Variants of a minibinder against a Rhodospirillales DUF1508 protein

The target was a DUF1508 domain-containing protein from Rhodospirillales, possibly a single domain of it. Its site comprised one face of a helix, the adjacent strands and a lysine-rich loop near the N terminus.

Target sequence: MSAGEAPKHKAPKHKAPKYKVYKDHRNEWRWTFHAANGEAIAVSSEGYTAERDCLHGIALMKSSNDAVVLVEE

Starting binder, 74 residues: SRPEEVLRLLAAFHRRAARRRGMRLSYRIEPEDDGSVAYFTMTDKRGRATYFAPNVEVEGSTIVIYPFPVPPHA

Co-folded model of the target and the binder:
Amino acid sequence: MSAGEAPKHKAPKHKAPKYKVYKDHRNEWRWTFHAANGEAIAVSSEGYTAERDCLHGIALMKSSNDAVVLVEE
Amino acid sequence: SRPEEVLRLLAAFHRRAARRRGMRLSYRIEPEDDGSVAYFTMTDKRGRATYFAPNVEVEGSTIVIYPFPVPPHA
């Protein structure tokens, strides 16, 4: 029993949502977001030459809860 | 290490975002068996805190980021 009483149980990592960040065949950074079931459900829009710009996109997704949703017909 | 470098880049972004909102960011980075985790605390002007704790691993040439929440504790 550790001080701080952190929960011991987490979802297994193979069933957890995750971002995979990699270099594509043009040596540009991209990410793919995978749902808990392993399905890729979102991707970066373009390749990035700088790793930090790709990572910025991921950080923006974390803060997008209040982003406007536009539906066009 | 590679996971720590990625976490520091994320921290820089979150610190800039916190500053724009008048909030304070603090964090620590800890090694884990398969990577590293950063425990972020973002505190508003009223002293209310929110927490998040991404875990970063490397699989070959791929960076894997798990946006796991950190359980609250003192």

The binder's first helix lay against target residues E51 to L60, its fourth strand paired with target Y19 and V21, and its third strand reached target K13 and K62. All structures and binding effects described here were computed, not measured. Each variant was made from the baseline, the best design up to that point, and compared with it.

The first variant combined the binder edits V6F, H14I and I65M. V6 had touched target L55, H14 had touched target A59, and I65 had shared a backbone hydrogen bond with target Y19. Predicted affinity fell sharply. The complex could not be modelled reliably, so no contact or single edit could be blamed, and the start remained the baseline.

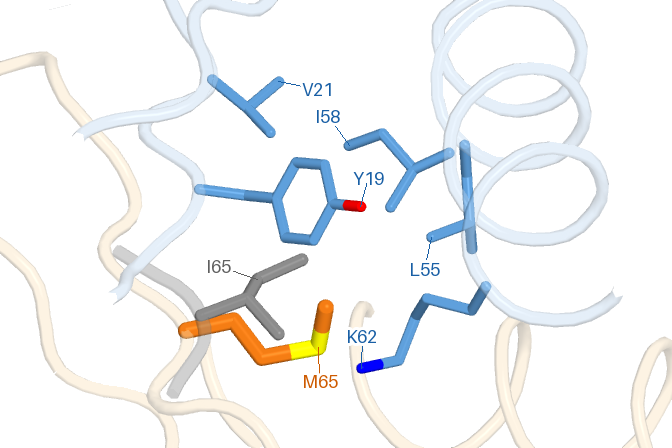
I65M near target Y19, V21, L55, I58 and K62, with the old side chain gray, the new one orange and target residues blue. Throughout, dashed lines are the polar contacts of just the one model drawn; only those that persist from model to model count as bonds in the text.

N55Y replaced a third-strand asparagine that only grazed target K13. The predicted gain was large, and this variant became the baseline. The tyrosine lay against K13 and hydrogen-bonded to it, while binder E57 stopped packing there. Its ring and hydroxyl probably suited lysine's combination of a hydrocarbon stem and a charged tip.

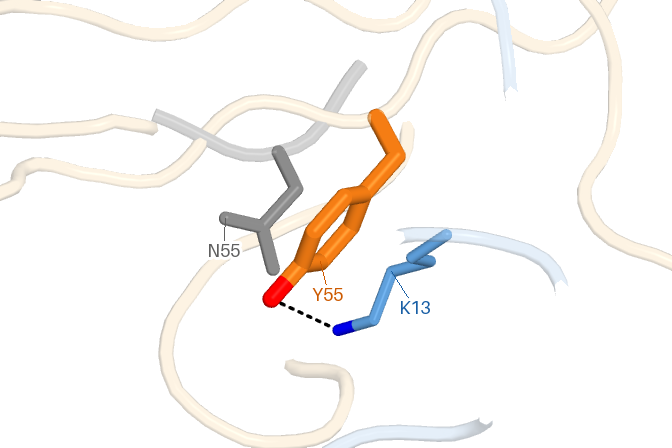
N55Y beside target K13.

In the first helix, A17I enlarged a residue in faint contact with target S63. Predicted affinity was essentially unchanged, and the edit was set aside. Isoleucine met target A59 and S63, binder R21 hydrogen-bonded to the S63 backbone, and binder D33 paired with target K10, all without evident benefit.

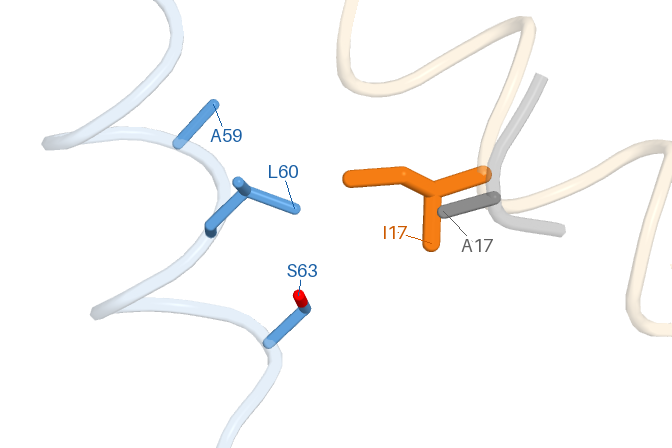
A17I with target A59, L60 and S63.

Y66D removed a fourth-strand ring that had rested on target K13, A16 and K18. The variant ranked far worse. Aspartate only brushed target P17 and K18, the binder shifted, and its Y55 lost hold of target K13. Despite the nearby lysines, a negative charge apparently could not replace a broad packing surface.

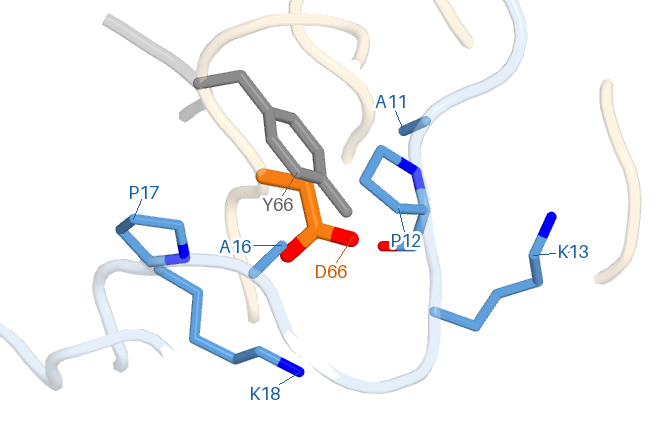
Y66D among target K13, A16, P17 and K18.

V70S altered a loop residue with no lasting target contact. The edit was predicted to be harmless but offered no advantage and was not kept. Serine formed backbone hydrogen bonds with target H9 and K10, which may have merely replaced bonds to water.

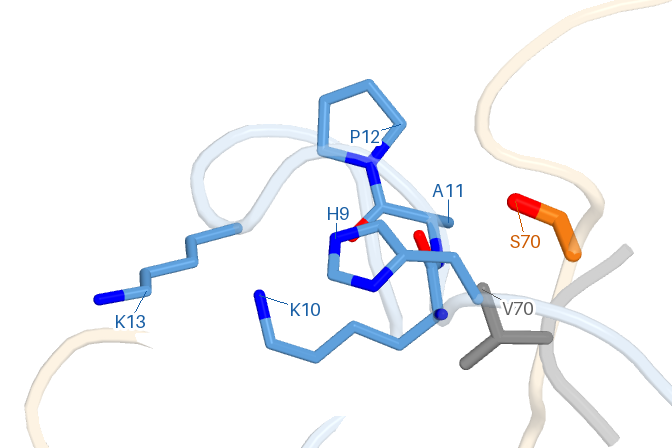
V70S alongside target residues H9 to K13.

At the binder's C terminus, A74M lengthened another residue without a stable partner. Predicted affinity held level, so the baseline stood. Methionine just reached target A11, probably burying too little surface to matter.

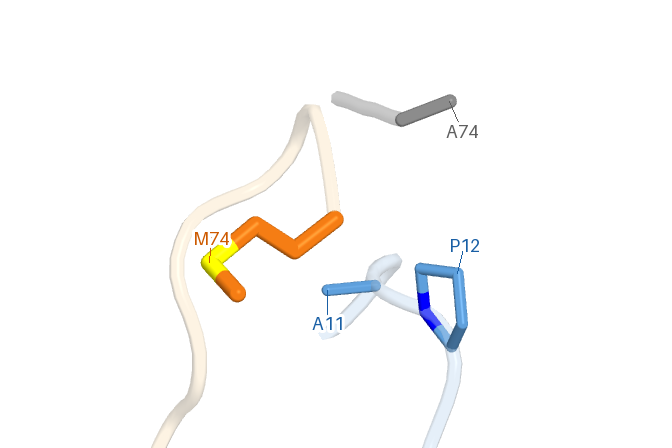
A74M near target A11 and P12, with the old binder superimposed on the new pose.

I63S changed a fourth-strand residue that met target V21 through both side-chain packing and a backbone hydrogen bond. The edit was expected to reduce affinity. The hydrogen bond survived but the packing did not, and the binder shifted, gaining contacts with target P7 and K10 while losing others with R52, K62 and K13. A nonpolar side chain here probably helped seat the paired strands.

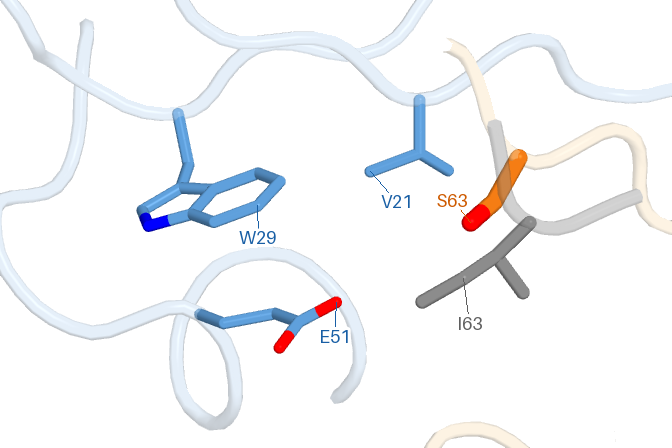
I63S with target V21, W29 and E51.

A17I was next combined with F68D and A74Q. A17 had skimmed target S63, loop residue F68 had leaned on target P17, and A74 had lacked a partner. Predicted affinity rose, and all three edits joined N55Y in the baseline. I17 again met target A59 and S63, with binder R21 bonding to the S63 backbone, while D68 made no stable contact and Q74 grazed target K8. Since A17I alone had been neutral, the gain presumably involved the other edits or the combination.

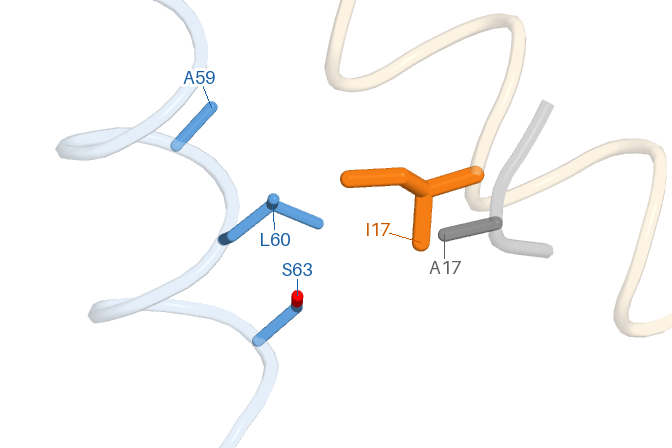
A17I in the triple variant, with target A59, L60 and S63.

I65F placed a ring at the fourth-strand position whose backbone bonded to target Y19. A large predicted loss followed. Phenylalanine kept that bond and packed against target Y19 and I58, but binder L10, H14 and I17 lost contacts with target L55, K62 and S63, respectively. The extra bulk may have wedged the two helices apart.

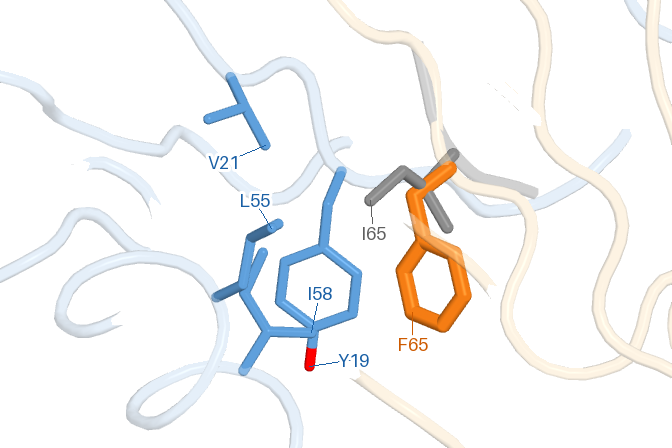
I65F among target Y19, V21, L55 and I58.

F13A, H14V and P67A were made together. In the baseline, F13 covered target R52, L55 and H56, H14 met target A59 and K62, and loop residue P67 touched target Y19. The variant ranked worse. A13 retained only H56, V14 scarcely reached A59, and A67 packed and backbone-bonded with target P17. Neighbouring helix contacts also rearranged. The smaller helix side chains plausibly fitted less well, although no edit was isolated.

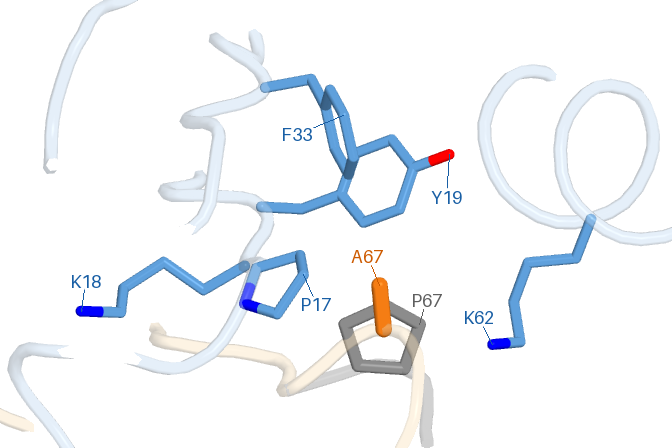
P67A near target P17, K18, Y19, F33 and K62.

L10I exchanged a helix leucine lying on target L55 for its isomer. Predicted affinity fell steeply. Isoleucine made no lasting contact, binder H14 left target A59, and binder R21 lost its bond to target S63. Branching nearer the backbone probably gave the wrong shape to reach L55.

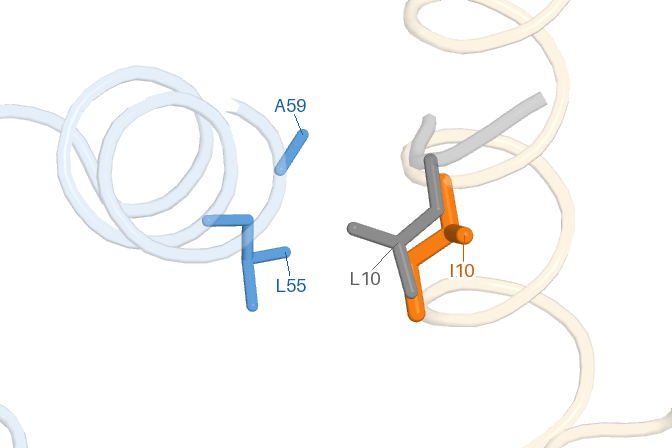
L10I opposite target L55 and A59.

Another variant carried H14V, R16T and Y51W. H14 had contacted target A59 and K62, whereas helix residue R16 and third-strand Y51 had no stable partners. The set was predicted to be very harmful. None of the new side chains engaged the target, and binder Y55 stopped packing on target K13, although binder V37 and D68 reached target H9 and K62. Every variant replacing H14 had ranked lower, suggesting a role for it, but each carried other edits too.

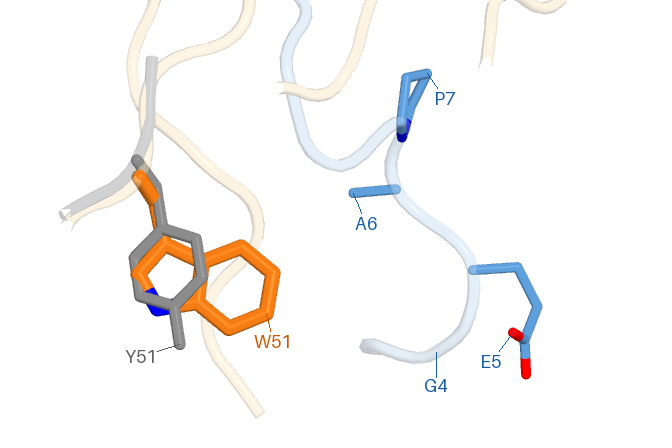
Y51W with target G4, E5, A6 and P7.

R2E reversed the charge of a helix residue that formed a salt bridge with target E51. The variant ranked about the same and was not adopted. Glutamate lost the bridge, while binder D33 and V70 gained contacts with target K10 and A11. The bridge either contributed little or was compensated for.

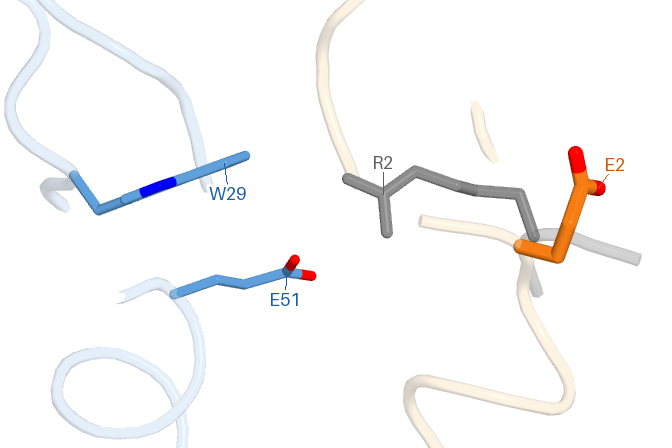
R2E near target W29 and E51.

R2L replaced the same partner of target E51 with a nonpolar residue. The result was a predicted loss. Leucine found no stable contact, and binder Y55 no longer packed on target K13. Because R2E also broke the bridge, a preference for polar residues at this helix end seemed the likelier explanation.

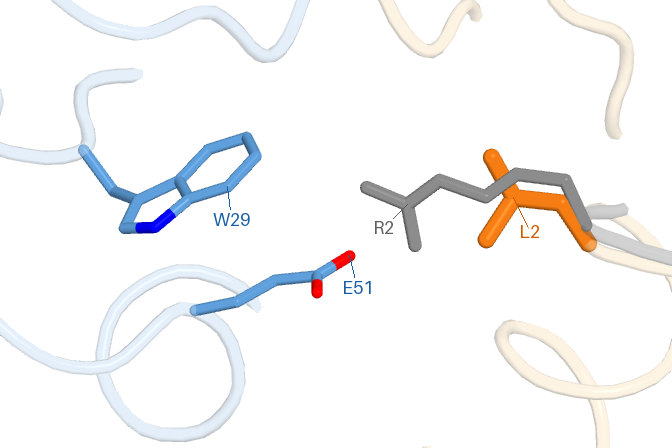
R2L near target W29 and E51.

On the third strand, F52M replaced a ring that rested against target K62. This edit was expected to reduce affinity greatly. Methionine hardly reached K62, and although binder P67 gained contacts with that lysine, binder L10 lost target L55. A rigid, flat ring probably supported the lysine stem better than a flexible chain.

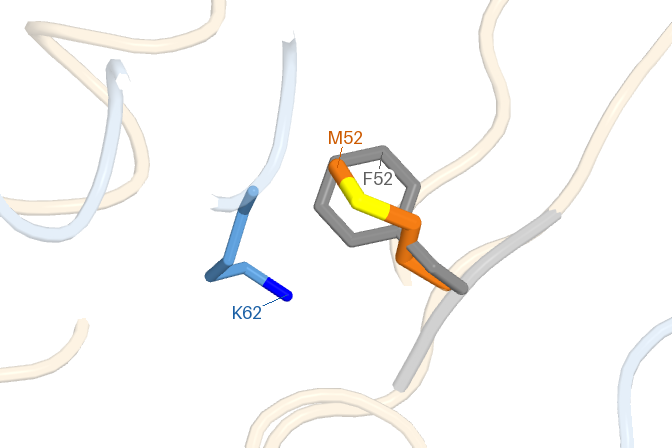
F52M beside target K62.

E32Q neutralised a loop residue that had no persistent target contact. It ranked worse. Glutamine was likewise unengaged, yet binder L10 lost its packing on target L55, as did binder Y55 and Y66 on target K13. The local contacts did not explain this, though weaker long-range attraction to the target's lysines was possible.

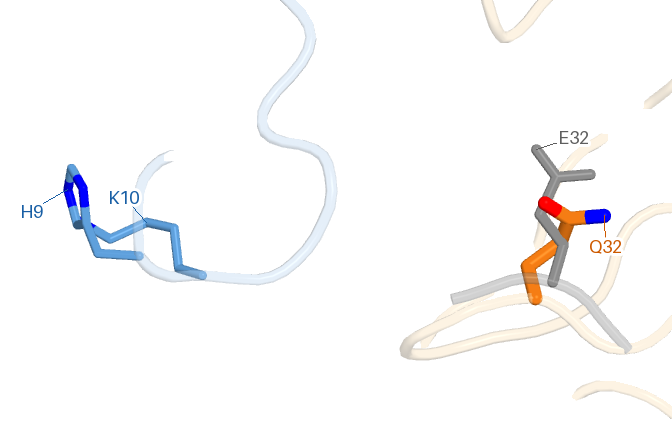
E32Q with target H9 and K10.

P54Y changed a third-strand proline that lacked a stable target partner. The edit was predicted to be helpful and entered the baseline. Tyrosine joined binder F52 against target K62, and the backbone of binder P67 hydrogen-bonded to that lysine. Binder L10 and I63 also reached target I58 and W29, respectively. The ring probably helped enclose K62, and removing proline may have eased the strand's geometry.

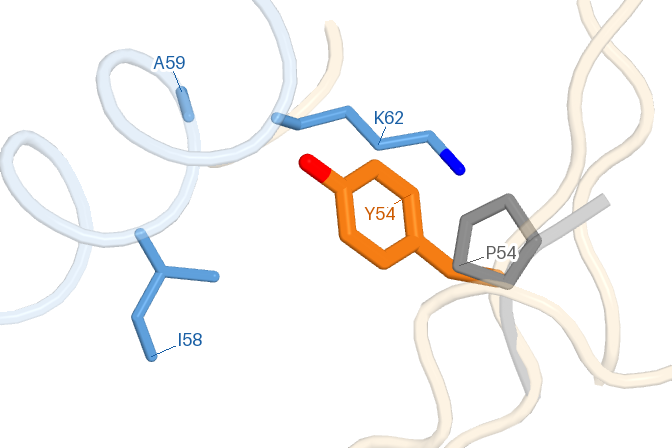
P54Y with target I58, A59 and K62.

This variant was the best overall, carrying A17I, P54Y, N55Y, F68D and A74Q. It ranked far better than the start, and its interface was predicted with confidence.

Final binder: SRPEEVLRLLAAFHRRIARRRGMRLSYRIEPEDDGSVAYFTMTDKRGRATYFAYYVEVEGSTIVIYPDPVPPHQ

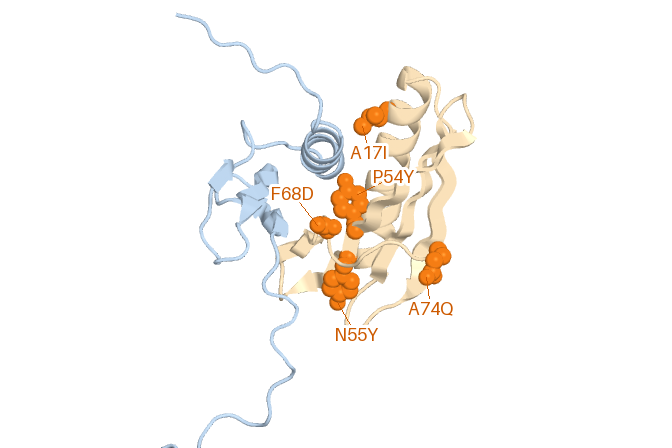
The final complex, with the target pale blue, the binder pale orange and side chains differing from the start as orange spheres.

Taken together, the predictions favored a binder that covered the target helix while pairing with the neighbouring strand. On the binder helix, this meant leucine at position 10 against target L55 and I58, flanked by V6, L9, F13, H14 and I17, whose individual contributions were less certain. On the fourth strand, the preferred residues were nonpolar I63 against target V21 and W29, isoleucine rather than a bulky ring at 65, and aromatic Y66 over target A16 and K18.

Target lysines were best met by rings, with binder F52 and Y54 against K62. Tyrosine was also strongly favored at 55, although its contact with target K13 was not a steady feature of the final model. The predictions argued against small polar residues at 63 or 66, isoleucine at 10, methionine at 52, leucine at 2 and glutamine at 32, and they gave little reward for extra contacts between the binder's tail and the target's N-terminal loop.